User: How can a small protein cover a site where greasy helix side chains lie beside charged groups and a strand whose backbone offers hydrogen bonds? The target is an EthD family reductase from Arcobacter arenosus.

Target sequence, possibly a single domain: MVRVSILYPNGEDIKFDMDYYLDTHIPMAGELIGDVLKGSNIDYGLANAIPGQEIPYVVMTHLTFESVEAFQEAFTPHADKIMNDLPNFTNSNPIIQISKVKI

Starting minibinder: SALEEIEKVVEAIAEALGLSPEDKEKLREALREALRESTSQWLFVFIKLSSLPKKVPSGIQEVSPDVSYQIQVLEDGTLFVMVKPSEEVLASQ

Co-folded model of the target and the binder:
């Protein structure tokens, strides 16, 4: 199992439309990716653990796949459509990290 | 041009990871193909490296005002690359 984390950095002028993200973007991407996606979690940033520090990410999305190959095969044909939708909900440039699930 | 910015990314990644000439050429060809086929601002490439690099830069790497990249090397030797040319560079091609 691998987890693909899409991390949207926070910043002074960063905007994120959570309603569009949850109601339009995520359903569209989920339909394109299909059953290859094994799990998803979406978090809205609450606070930095260090007092006085700003949150590093406004939104974090975690997607679970059986393997990197499964992610690559599911994402690559739809990458343009999924990524072209980003300006409709954010001006943040996501960091994408692929991790091995340990538990 | 977008091709010039892509070449800067290839050179930066090759230097950062110590890529062999063969792996560097694989990266160059893959990124040029992604640029030709992509209709979004974002380029994504997966390539198999011949050897694992010792050090991999994390997060967004800004190569110039007109291009940034992110990379991750997986334990199986897969290099995942994400490149974002500026809208100005993409609009000019």
């Amino acid at each position: 199992m691998v987890r693909v984390s899409i991390l949207y950095p926070n910043g002074e002028d960063i905007k994120f439309d959570m309603d569009y993200y949850l109601d339009t973007h995520i359903p569209m991407a989920g339909e394109l990716i299909g059953d290859v996606l094994k799990g998803s979690n979406i978090d809205y940033g609450l606070a930095n653990a260090i007092p006085g520090q700003e949150i590093p990410y406004v939104v974090m999305t975690h997607l679970t796949f059986e393997s990197v190959e499964a992610f690559q095969e599911a994402f690559t044909p739809h990458a343009d459509k999924i990524m072209n939708d980003l300006p409709n909900f954010t001006n943040s440039n996501p960091i994408i990290q692929i991790s091995k699930v340990k538990i | 041009s977008a091709l010039e910015e892509i070449e800067k990314v290839v050179e930066a990644i090759a230097e950062a990871l110590g890529l062999s000439p063969e792996d560097k050429e694989k990266l160059r060809e893959a990124l040029r193909e992604a640029l030709r086929e992509s209709t979004s601002q974002w380029l994504f490439v997966f390539i198999k490296l011949s050897s694992l690099p010792k050090k991999v830069p994390s997060g967004i790497q800004e190569v110039s005002p007109d291009v940034s990249y992110q990379i991750q090397v997986l334990e199986d030797g897969t290099l995942f690359v994400m490149v974002k040319p500026s809208e100005e560079v993409l609009a000019s091609q």

Advisor: All structures and outcomes here are inferred by computation, not observed in experiments. The starting design, our current lead, uses a sheet. Its W42, F44 and F46 cover target residues including M83, F75 and F71, while its F80 and M82 meet target I96. Binder Q70 and Q72 hydrogen-bond to the target's backbone, and the binder's S38–S40 loop engages target D80.

User: What does E37G+W42Y do?

Advisor: It is predicted to be tolerated, leaving the current lead in place. Binder W42 rests against target M83, N93 and P94. Tyrosine keeps M83, gives up P94 and hydrogen-bonds to N93, while binder K84 loses its own bond to N93, so the exchange may be even. Binder position 37 only grazes target D80 either way.

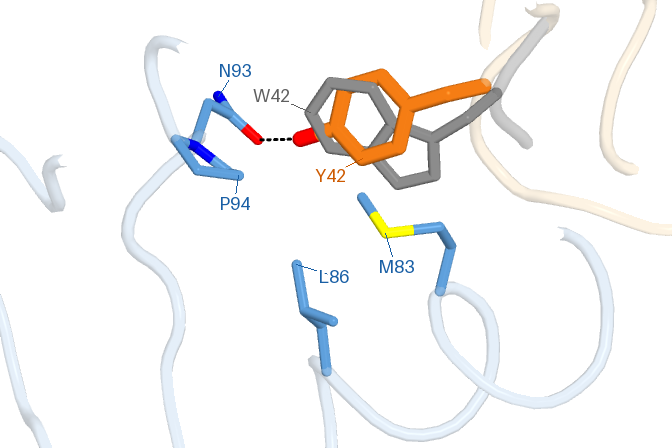
W42Y is shown by target M83, L86, N93 and P94, with the old side chain gray, the new one orange and target residues blue. Each close-up shows one of several predicted models, with close polar atoms joined by dashes; the text counts only contacts that most of the models share.

User: And E62Q+S68E+E87K?

Advisor: This mutant is predicted to be neutral and is not kept. None of the original side chains steadily touches the target, and the new E68 merely brushes target N93.

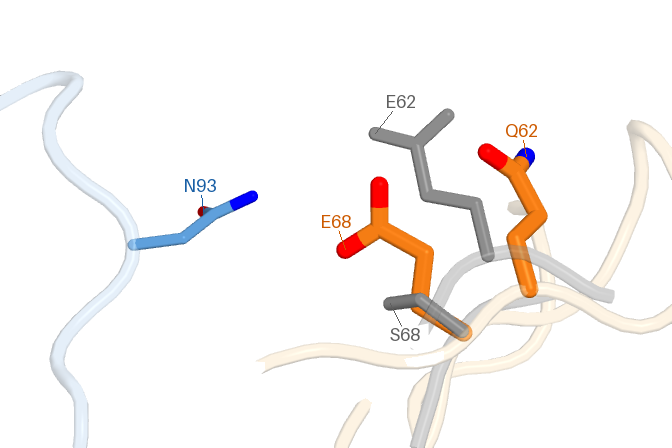
S68E and E62Q are shown with target N93.

User: What about Q70K+F80Y?

Advisor: The pair is predicted to be severely damaging. In the current lead, Q70 bonds to the backbone of target P94 and I96, and F80 lies against target I96 and I98. The mutant cannot be placed reliably on the target, so its contacts are unknown, and neither mutation can be singled out.

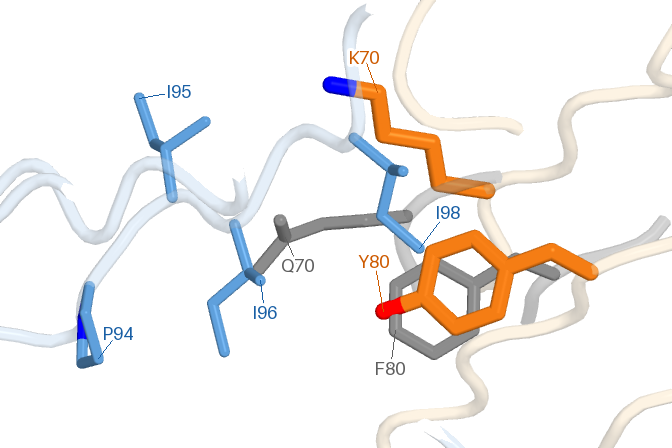
Q70K+F80Y is shown with target P94, I95, I96 and I98.

User: How does W42Y+E75D fare?

Advisor: It is predicted to be tolerated, without displacing the current lead. Binder Y42 again bonds to target N93 as K84 lets go. Aspartate at binder position 75, although shorter than glutamate, preserves the salt bridge to target K100.

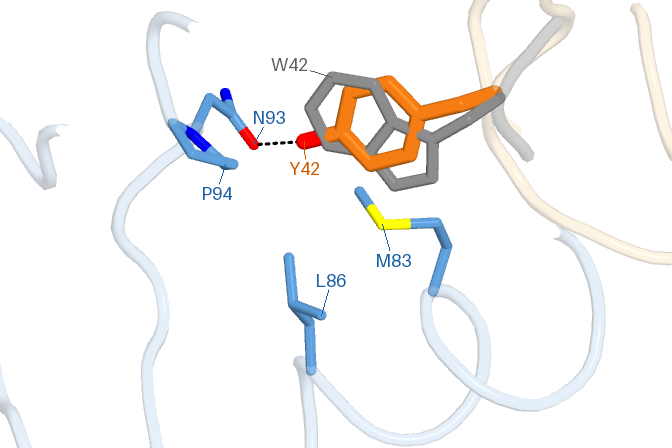
W42Y appears beside target M83, L86, N93 and P94.

User: And W42Y+P85L?

Advisor: This combination is predicted to be strongly advantageous and becomes the current lead. Binder Y42 touches target M83 and bonds to N93 as in the earlier tyrosine mutants, but now also reaches L86. Binder F46 gains target V68, although the binder's loop loses some hydrogen bonding to target D80 and N84.

Neither proline nor leucine at binder position 85 steadily contacts the target. Since W42Y brings no gain with its other partners, P85L probably matters indirectly, perhaps by freeing the strand from proline's backbone constraint. No mutant tests it alone.

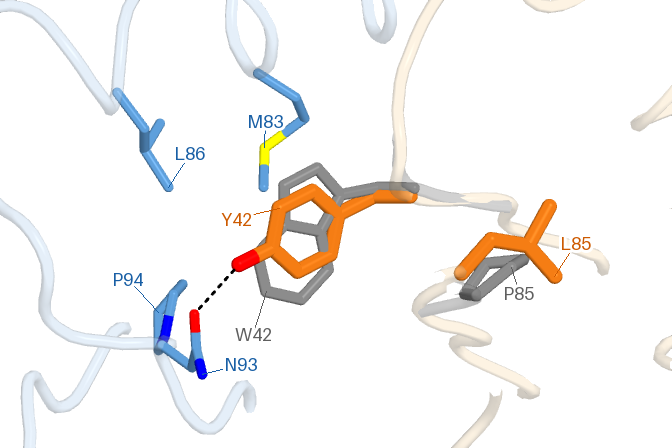
W42Y+P85L is shown with target M83, L86, N93 and P94.

User: What happens with S40V+F80Y?

Advisor: It is predicted to be highly damaging. Binder V40 adds target N84 to its contact with D80, but Y80 keeps only target I98, losing I96. Binder F44 also leaves target A79. A hydroxyl may fit poorly among the isoleucines, though the loop mutation could contribute, since binder T39 loses its backbone bond to target D80.

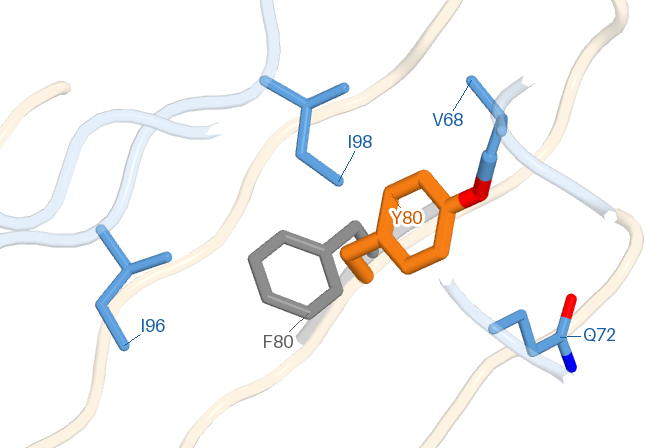
F80Y is drawn with target V68, Q72, I96 and I98.

User: What about E37G+L90K?

Advisor: The predicted effect is neutral, so the current lead stays. Binder G37 skims target D80 as the glutamate does, and position 90 has no stable target contact before or after.

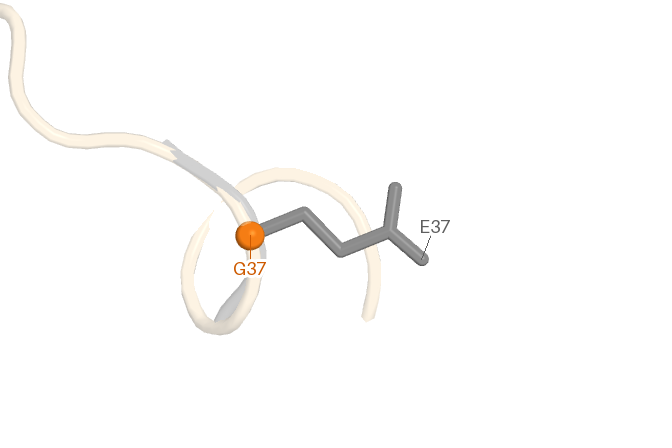
E37G is shown, with no target residue near enough to draw.

User: And E37G+K54E+L90K?

Advisor: These are predicted to be tolerated, but are not carried forward. The added charge reversal sits at a binder loop position that does not engage the target, which may be why it matters little.

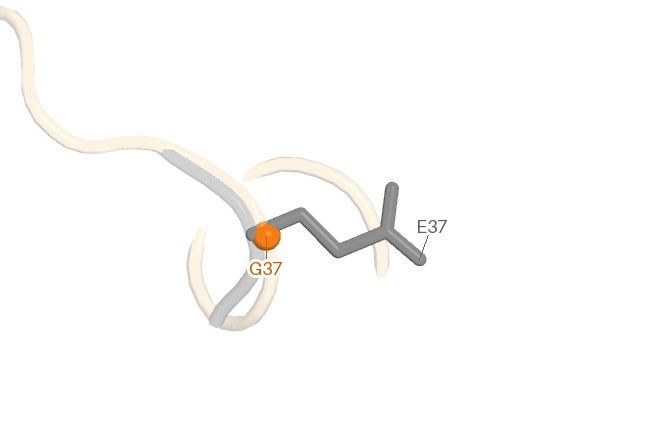
E37G appears without target residues, none being close enough.

User: What does E29R+K54E do?

Advisor: It is predicted to make no real difference. Both charges flip, in a binder helix and loop respectively, but neither side chain has a steady partner on the target.

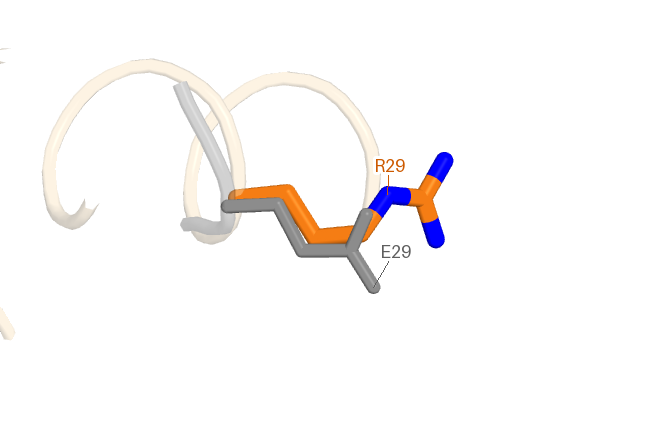
E29R is shown, with the target too distant to draw.

User: And E29R+E37G?

Advisor: Again the mutant is predicted to be neutral. Binder R29 stays out of the interface, and G37 remains marginal to target D80. Glycine often destabilizes helices, but no cost is evident here.

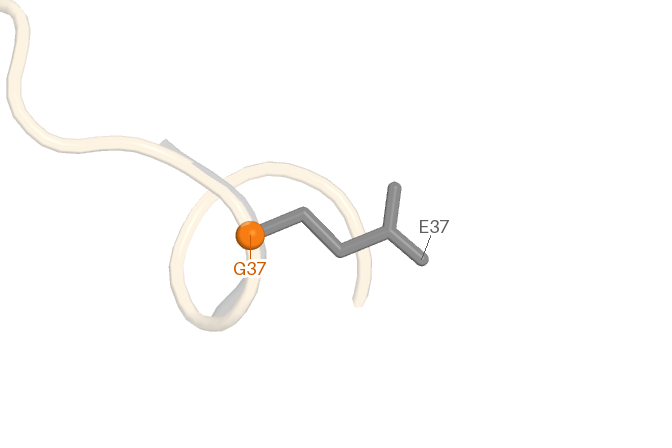
E37G is pictured with no target residue in drawing range.

User: How about Y42N+F80M?

Advisor: This is predicted to be very damaging. Binder N42 retains target M83 but loses L86 and the bond to N93, while binder M80 retains target I98 but loses I96. Binder F44, F46 and Q70 also shed contacts. Replacing both rings probably leaves the hydrophobic surface underfilled, although their shares cannot be separated.

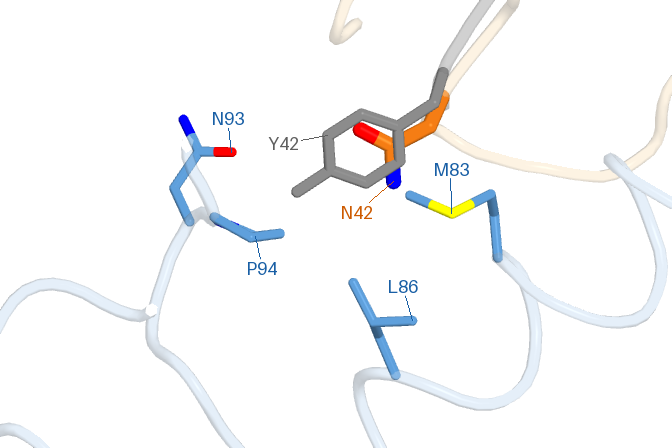
Y42N is shown beside target M83, L86, N93 and P94.

User: What of S20A+E75D+M82E?

Advisor: It is predicted to be damaging, though less severely. Binder M82 sits against target I96, whereas E82 hardly reaches P94 or I96, and binder Q70 loses its bond to the I96 backbone. Binder position 20 makes no steady contact, and D75, tolerated earlier, still pairs with target K100. That points to M82E, plausibly because it puts a charge against a nonpolar patch.

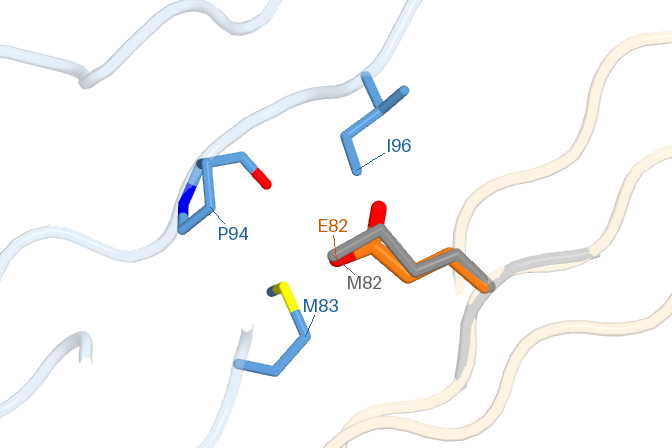
M82E is drawn with target M83, P94 and I96.

User: And S40T+F46I+F80Y?

Advisor: A strongly damaging effect is predicted. Binder F46 spans target V68, F71 and Q72, but isoleucine reaches only Q72. Binder Y80 trades target I96 for V68 while keeping I98, and binder T40 adds target N84. Lost aromatic coverage may hurt, but F80Y also appears in other badly affected mutants, so F46I cannot take the blame by itself.

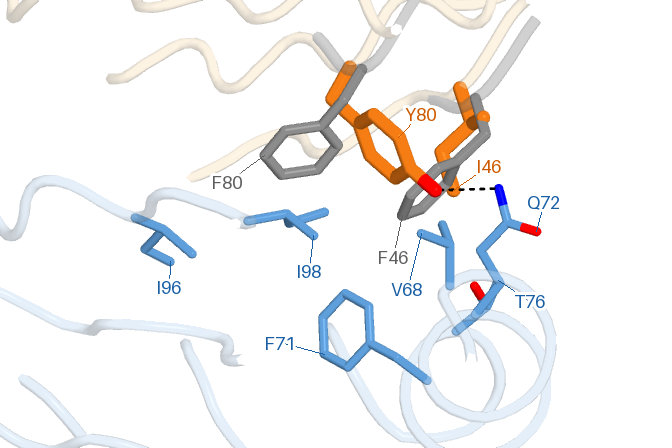
F46I and F80Y appear with target V68, F71, Q72, T76, I96 and I98.

User: What does E37G+L52I do?

Advisor: It is predicted to be tolerated, with the current lead unchanged. Binder position 52 has no lasting target contact, and G37 still just brushes target D80. Binder Q70 slips off target I95 at no apparent cost.

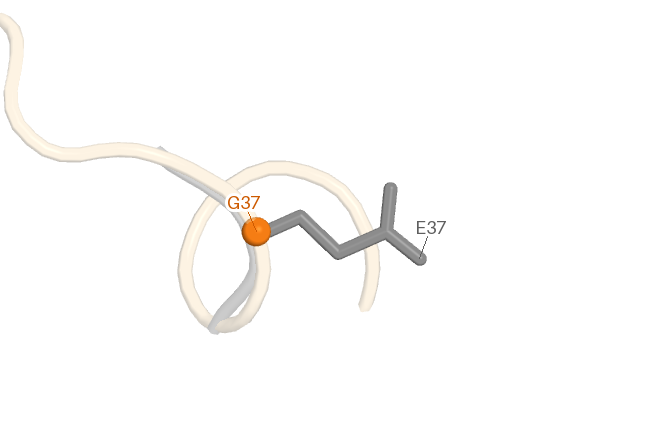
E37G is shown, with no target residue close enough to include.

User: How about L74F+F80K?

Advisor: The mutant is predicted to be severely damaging. Binder F74 keeps target V68 and adds I98. Binder K80 still touches target I98, but replaces the ring's packing against I96 with a hydrogen bond to its backbone. Binder F44, F46 and Q70 lose contacts too. The new bond probably cannot repay the cost of partly burying a charge, though the bulkier F74 may also interfere.

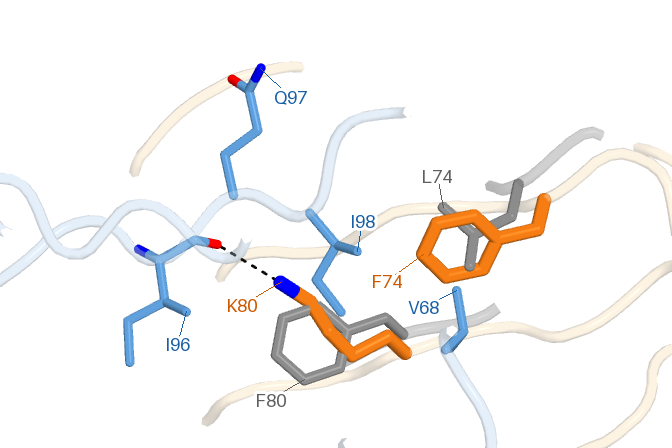
F80K and L74F are shown with target V68, I96, Q97 and I98.

User: And F46W+L52I+K54E?

Advisor: It is predicted to be advantageous and becomes the current lead. Binder W46 keeps target V68, F71 and Q72 and extends to I98, bridging helix and strand. Binder I60 gains target N93, while K84 loses its bond there and Q70 leaves target I95. L52I and K54E make no steady contacts and appear in earlier neutral mutants, so the larger ring is the likeliest cause, though it is not tested alone.

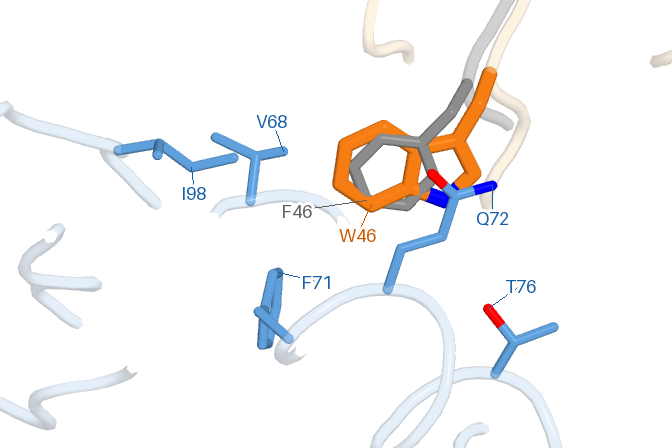
F46W is drawn with target V68, F71, Q72, T76 and I98.

User: Which design is best overall?

Advisor: The one carrying W42Y+F46W+L52I+K54E+P85L, a set predicted to be strongly advantageous over the start, with a confidently modelled interface.

Final sequence: SALEEIEKVVEAIAEALGLSPEDKEKLREALREALRESTSQYLFVWIKLSSIPEKVPSGIQEVSPDVSYQIQVLEDGTLFVMVKLSEEVLASQ

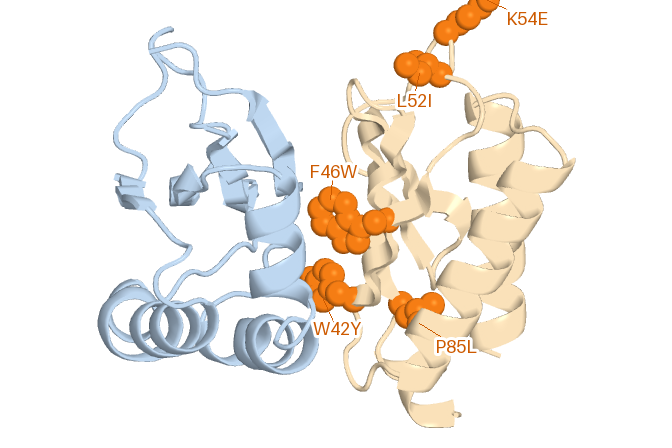
The whole final complex shows the target in pale blue, the binder in pale orange and side chains differing from the start as orange spheres.

User: What does this target want from a binder?

Advisor: The predictions favor an aromatic sheet face with polar anchors around it. Binder Y42 covers target M83 and L86 and bonds to N93, a choice favored in company with binder L85. Binder F44 covers target F75, A79, M83 and I96, and a large ring at 46 links target V68 and F71 to I98. Nonpolar F80 and M82 on the binder suit target I96.

Around these, the predictions favor keeping binder Q70 and Q72 for the target's backbone, the hydroxyls of S38 and T39 for target D80, and either acidic residue at 75 for target K100. Charge changes away from the interface offer little. The predictions argue against shrinking the interface rings to nonaromatic side chains or putting charged or polar groups at binder positions 80 and 82. Every mutant replacing F80 fares far worse, although each also carries another mutation.